Q: The target is a ribosomal protein S18 acetylase RimI-like enzyme from Thermoactinomycetaceae: MLSNNVQIRPIRETDLLGVQKVAHTTWFNTYNKILPEESIQKFLSHAYSLDHLKKSWEEDIKKTPRQFYVIADKDSIIGYGQLTERAPAEYELTRIYILPEFQGKGLGKRLLNQLIDTIHPLQRMFAWVEKENSVGRTFYQSMNFHVEKELQDNFFGTITTLLQYARK

The starting design is a 63-residue minibinder: MLLDRLKKIKTREDAEKVVEYLKKEFGVDFDVDEVWEMFRLQGGDPEKLLIMLTRIAPVITDD

The two are predicted to dock like this:
């Protein structure tokens, strides 16, 4: 259920547990038919540990503008997105996830557009997407991203194909 | 810098040096055995290891 009080705002330290919960739900929902459950759990235990999330938050609060945002319905975290500058004016969309029951409502587009509108200068944005993640690929295509690279990845013992989607 | 260090990994001891560098430079903790395993799983490819590390800890950059 989505209230009318949805905010897209920079992440706060008090949001980290909420982000972790969203990540757990969305990764299993997105990747359960692409990756073994064990591999998904191993990635989540590393990438979304509270220690690693806190480090991401600590680095983000030093940035102007902020680059790590959440979607909050009152105090409930329902989604998040993170940019990371990889080279001058080149940003990776390192995280973007929204709870399944809130997908298809334009929230991902709103979040990404707010992040894009915040960053100056911006010459290139890219994201790595598993080839078999059709939902993610459809989202990036709708946001005017195109595939620029492909590589074989070994995701904790599972061979996958990663696509680099990029836009100007 | 980071990619150049990843290119030098040949042994588990080299992975240990990378883990120390990641802590010093970016403030992130990794288990040496897990980084070594990631390196081996990626066929010793330093660019693929870099991609995996940055997916796990986005604060990591290749300056």
């Amino acid at each position: 259920m989505l209230s009318n009080n949805v905010q897209i705002r920079p992440i706060r330290e008090t949001d980290l547990l909420g982000v972790q919960k969203v990540a757990h739900t969305t990764w299993f929902n997105t990747y359960n038919k692409i990756l073994p459950e064990e591999s998904i759990q191993k990635f989540l235990s590393h990438a979304y540990s509270l220690d690693h999330l806190k480090k991401s938050w600590e680095e983000d609060i030093k940035k102007t503008p902020r680059q790590f945002y959440v979607i909050a319905d009152k105090d409930s975290i329902i989604g998040y997105g993170q940019l990371t500058e990889r080279a001058p004016a080149e940003y990776e969309l390192t995280r973007i996830y929204i709870l399944p029951e809130f997908q298809g409502k334009g929230l991902g587009k709103r979040l990404l557009n707010q992040l894009i509108d915040t960053i100056h200068p911006l010459q290139r944005m890219f994201a790595w997407v598993e080839k078999e993640n059709s939902v993610g690929r459809t989202f990036y295509q709708s946001m005017n991203f195109h595939v620029e690279k492909e590589l074989q990845d070994n995701f904790f013992g599972t061979i996958t194909t990663l696509l680099q989607y990029a836009r100007k | 810098m980071l990619l150049d260090r990843l290119k030098k990994i040949k042994t588990r001891e080299d992975a240990e040096k990378v883990v120390e560098y990641l802590k010093k430079e970016f403030g992130v903790d990794f288990d040496v055995d897990e980084v070594w395993e990631m390196f081996r799983l990626q066929g010793g490819d330093p660019e693929k290891l870099l991609i995996m590390l940055t997916r796990i800890a986005p604060v990591i950059t290749d300056d």

Where do they meet?

A: Binder helix 4 lies against a largely aromatic surface that includes target F43, W128, F155 and F156. Helix 3 reaches target H46, D153 and N154, while the binder's tail runs past target R86, T94 and R95. All structures and outcomes here are computed predictions, untested by experiment.

Q: What does the first step, D29E + I51A, do?

A: It is far inferior by the score, so the start remains the running best. Binder D29, in a loop, has a backbone hydrogen bond to target H52, and I51 in helix 4 rests against target W128. Alanine probably covers that ring poorly, but the variant has no reliable placement, and neither replacement is tested alone.

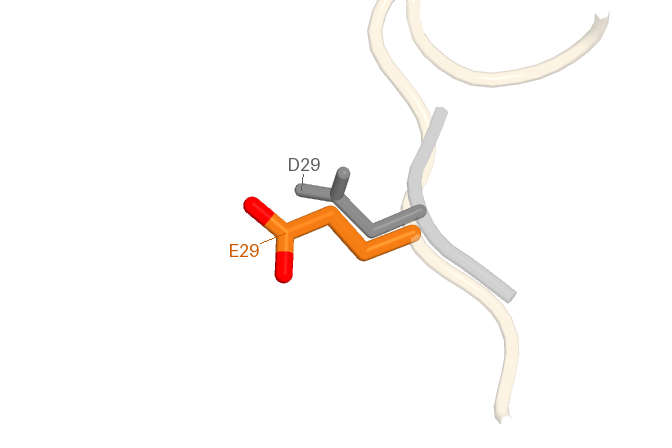
D29E is shown with the old side chain gray and the new one orange, and no target residue, blue in other close-ups, is near enough to draw. These views use one predicted model apiece and draw its polar contacts as dashes; the discussion ignores those that don't recur across predictions.

Q: What about T54Q in helix 4?

A: It is superior by the score and becomes the running best. Both threonine and glutamine lie against target R86, and neighbouring binder R55 gains contact with target F155. The longer polar side chain may let this end of the helix settle more comfortably.

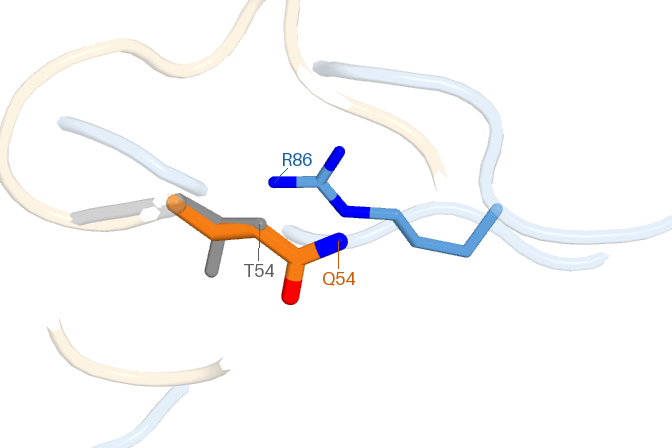
T54Q is shown beside target R86.

Q: How does R55V + P58Y compare?

A: By the score it is far inferior, and it is dropped. Binder R55 forms salt bridges with target E130 and D153 and touches F43 and F155. In the tail, binder P58 fits against target Q82, T94 and R95. The variant cannot be placed with confidence, so lost charge and added bulk are only plausible causes.

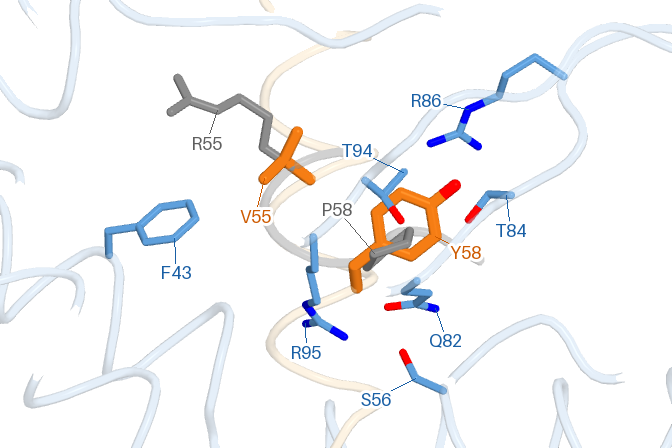
R55V + P58Y is overlaid on the earlier pose, with target F43, R86, T94 and R95 among the residues drawn.

Q: And Q42L + R55S?

A: This is also far inferior by the score. Binder Q42 in helix 3 hydrogen-bonds to target D153 and the backbone of N154, which a leucine side chain cannot do. Serine likewise cannot keep the arginine's salt bridges. Stripping both polar links may explain the result, though there is no dependable pose to inspect.

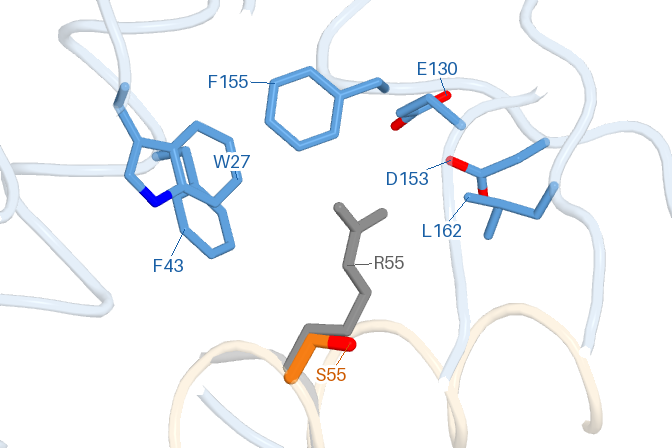
R55S is overlaid on the earlier pose among target W27, F43, E130, D153, F155 and L162.

Q: What comes of E34D + V59E?

A: The score is about level, and the pair is not kept. The shorter acid in helix 3 still hydrogen-bonds to target H46. In the tail, the new binder E59 stays against target E59, which happens to share its number, and adds a hydrogen bond to target S56, without a net benefit for the pair.

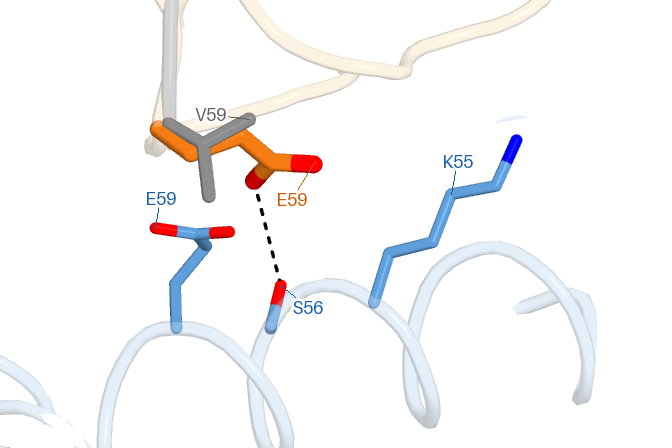
Binder V59E is shown with target K55, S56 and E59.

Q: What if the pairing is I56L + V59E?

A: That is superior by the score, and both replacements join T54Q in the running best. Binder L56 in helix 4 keeps contact with target F43 and H46 but leaves A47. Binder E59 trades valine's contact with target E59 for a hydrogen bond to target S56, while binder D29 loses its bond to target H52. Leucine's shape may suit the site, but V59E has a different partner in the previous step, so the credit cannot be assigned.

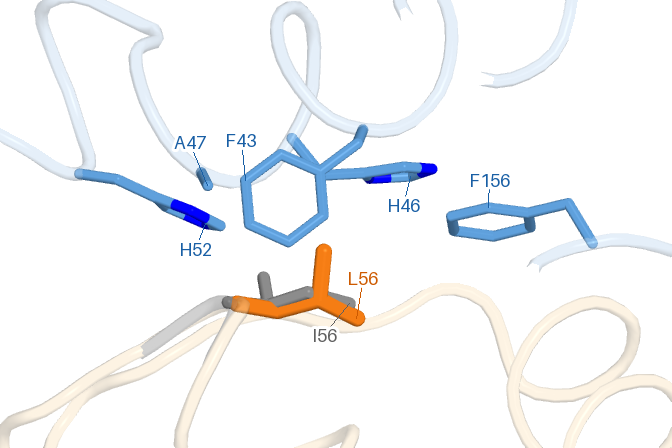
I56L is shown with target F43, H46, A47, H52 and F156.

Q: How does D29T + E59L fare on that design?

A: It roughly ties by the score, leaving the running best unchanged. Binder T29 restores the backbone bond to target H52, and binder M38 gains contact with target F156. Leucine at 59 gives up the bond to target S56 and leans on target K55. These gains and losses may offset one another.

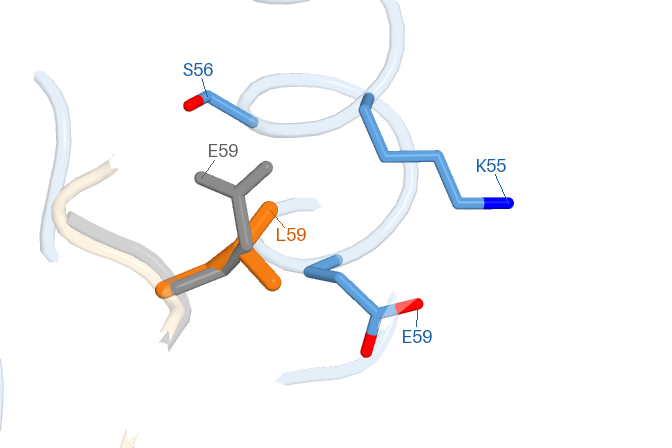
Binder E59L is shown with target K55, S56 and E59.

Q: What happens with M38W + M52F?

A: The pair is superior by the score and is carried forward. In helix 3, binder M38 only grazes target F156, whereas tryptophan reaches both H46 and F156. In helix 4, binder M52 touches target F155, and phenylalanine covers F155 and F156. Broad, rigid rings plausibly match this aromatic patch better than flexible methionines, though neither replacement is isolated. Elsewhere, binder E59 moves from target S56 to H52, binder R55 leaves target F43, and binder L56 leaves target H46.

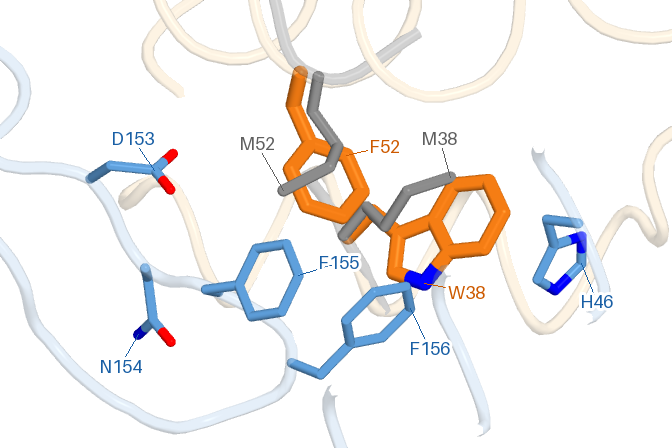
M38W + M52F is shown with target H46, D153, N154, F155 and F156.

Q: What about Q54S + E59G?

A: It is about even by the score and is not adopted. Serine scarcely reaches target R86, and glycine gives up the hydrogen bond and packing that binder E59 has with target H52. The contacts do not explain why these losses cost so little.

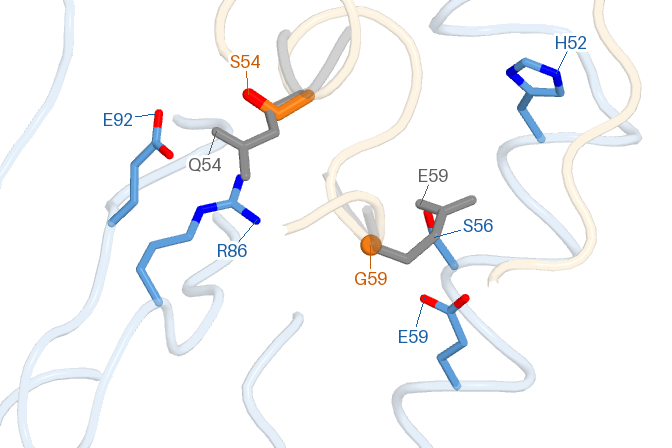
Binder Q54S + E59G is shown with target H52, S56, E59, R86 and E92.

Q: And F52Y alone?

A: It is far inferior by the score. Binder Y52 still touches target F156 and hydrogen-bonds to its backbone, but contact with F155 disappears, and binder E59 stops packing against target H52. The only chemical difference is a hydroxyl, which may pull the ring out of a snug nonpolar fit. A new hydrogen bond need not repay lost packing.

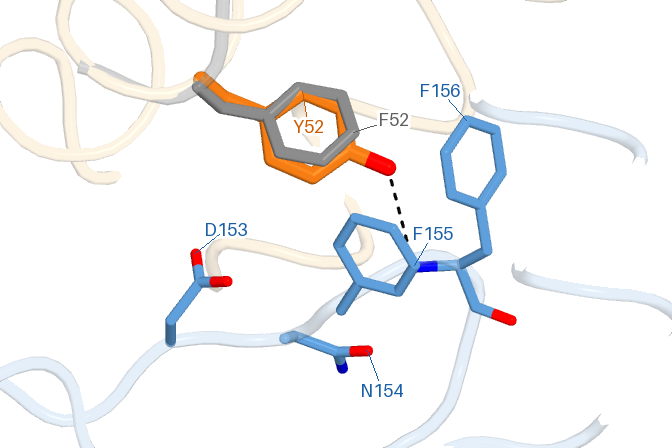
F52Y is shown with target D153, N154, F155 and F156.

Q: What does I60K + T61V do in the tail?

A: The result is far inferior by the score. Binder I60 hydrogen-bonds through its backbone to target R86. In the variant that bond passes to binder V61, while K60 forms a salt bridge with target E59. Binder E59 gains contacts with target S56 and R95 but loses its packing against H52, and binder G27 loses a backbone bond to target K55. The tail seems to shift into a poorer position despite the new charge pairing.

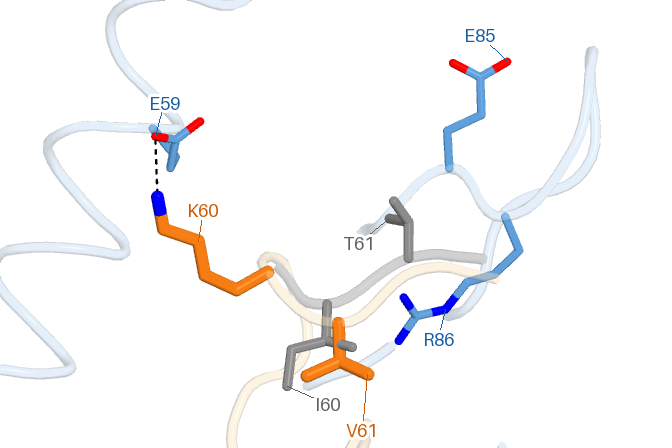
I60K + T61V is shown with target E59, E85 and R86.

Q: How about F30E + R55W?

A: It is inferior by the score. Binder W55 lies against target W27, F43, W128 and L162 but cannot form the salt bridges to E130 and D153. Binder E30, in a loop, gains a hydrogen bond to target H46 as binder E34 loses its own. Aromatic packing may be a poor substitute for the positive charge, although F30E could share the blame.

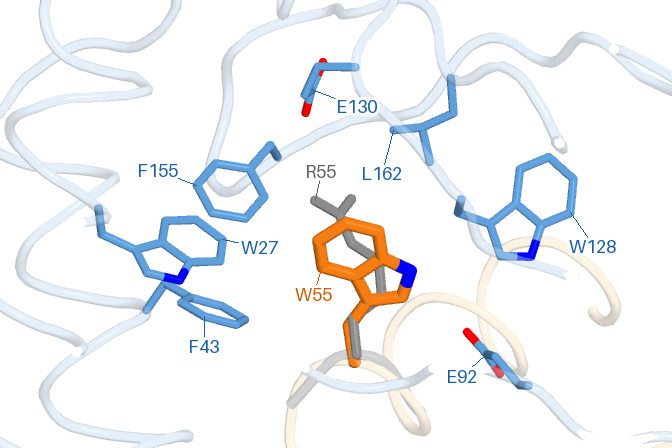
R55W is shown with target W27, F43, E92, W128, E130, F155 and L162.

Q: What is the effect of I60Y?

A: By the score, tyrosine is far inferior. The backbone bond to target R86 survives, while binder E59 shifts its packing from target H52 to target S56 and E59. The ring may disturb the tail, but the contacts do not account for so large a drop.

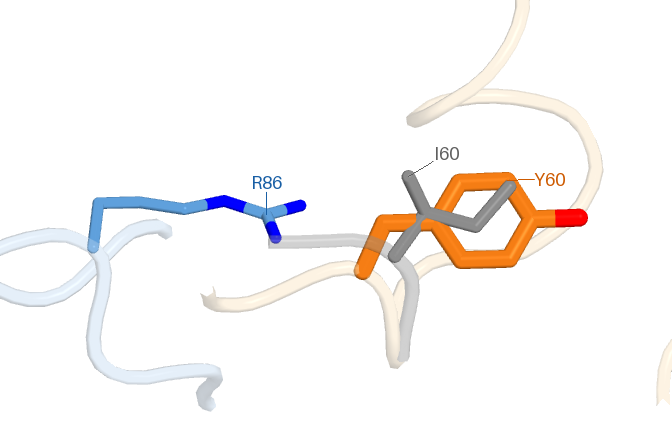
I60Y is shown beside target R86.

Q: And R55V + A57S?

A: This step is inferior by the score. Binder V55 touches only target F43, giving up the salt bridges and the contacts with F155 and L162. Binder A57 merely brushes target H52, and serine there finds no lasting partner. The loss of arginine is the likelier cause, though again it is not isolated.

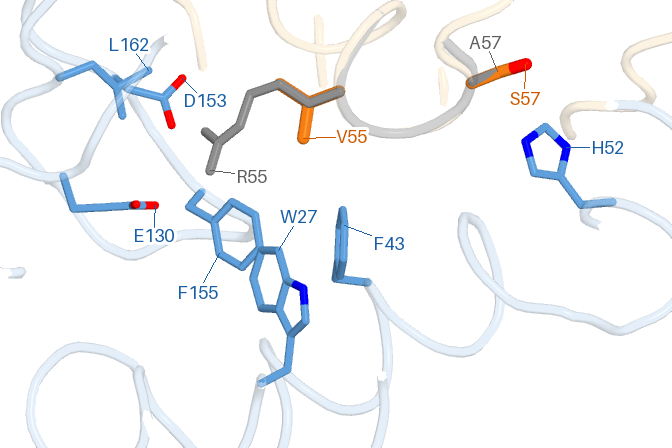
R55V + A57S is shown with target F43, H52, E130 and D153 among the residues drawn.

Q: What does L22I in helix 2 change?

A: The score is essentially unchanged, and leucine stays. Neither side chain has a steady contact with the target, so a conservative swap plausibly matters little, even with binder E59 picking up a bond to target S56.

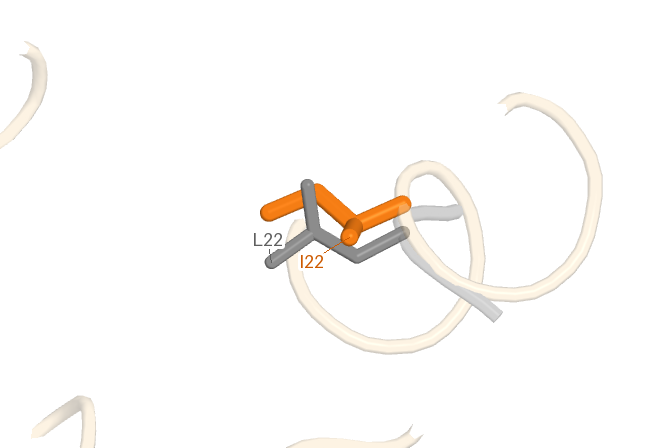
L22I is shown with no target residue close enough to draw.

Q: How does P58Y + T61Y fare?

A: It is inferior by the score. Binder Y58 keeps the backbone bond to target R86 and the contact with T94, and it exchanges R95 for H52, S56 and Q82. Position 61 stays marginal, and binder E59 loses its packing against target H52. Proline's restraint on the backbone may be worth more than tyrosine's reach.

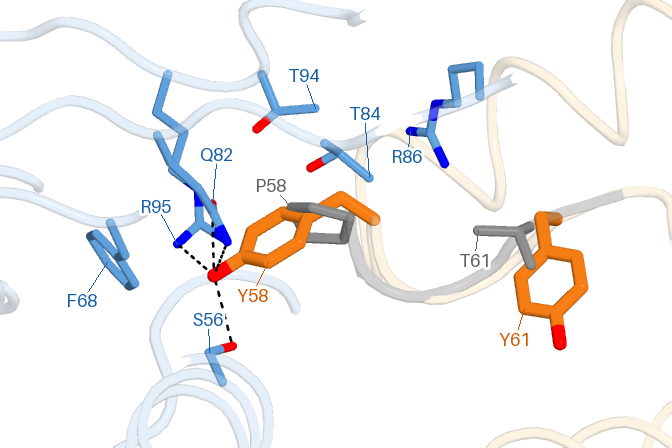
P58Y + T61Y is shown with target S56, F68, Q82, T84, R86, T94 and R95.

Q: What about E34D by itself?

A: It is on a par with the running best by the score and is not kept. Binder E34 hydrogen-bonds to target H46, while the shorter aspartate hardly reaches it, which suggests that this bond contributes little.

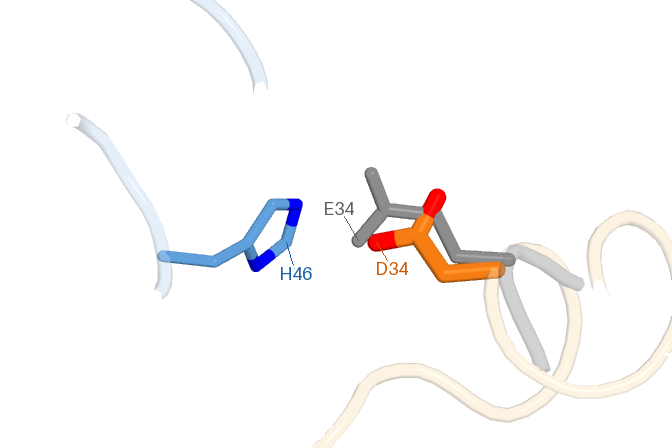
E34D is shown beside target H46.

Q: Which design is best overall?

A: The one carrying M38W + M52F + T54Q + I56L + V59E is far superior to the start by the score, and its interface is predicted with confidence: MLLDRLKKIKTREDAEKVVEYLKKEFGVDFDVDEVWEWFRLQGGDPEKLLIFLQRLAPEITDD

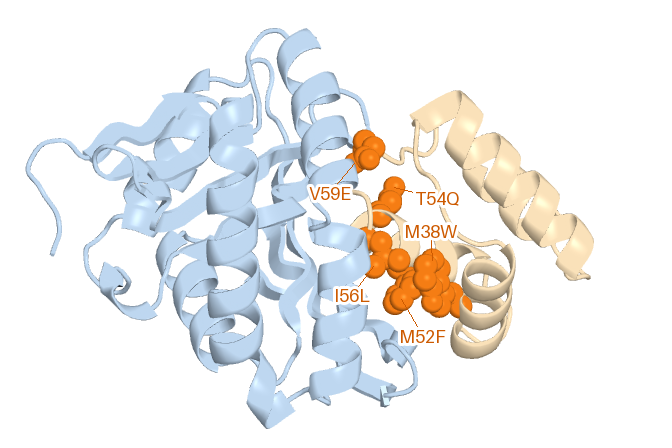
The whole complex is shown with the target pale blue, the binder pale orange, and side chains that differ from the start as orange spheres.

Q: What does this target want from a binder?

A: The predictions favor aromatic cover for target F155 and F156, supplied by binder F52 and W38, with L56 against target F43. They also favor arginine at binder 55, pairing with target E130 and D153. Every variant lacking it is inferior, although each carries another replacement too. Binder Q42 as a hydrogen-bond partner and I51 against target W128 look worth keeping, on weaker evidence.

Near target R86, the predictions favor glutamine over threonine at binder 54, and a tail with P58 and I60 making backbone bonds. Binder positions 22, 34 and 59 appear more tolerant. The things to avoid are tyrosine at 52 or 60 and, judging from paired replacements, tyrosine at 58, lysine at 60 and an uncharged residue at 55.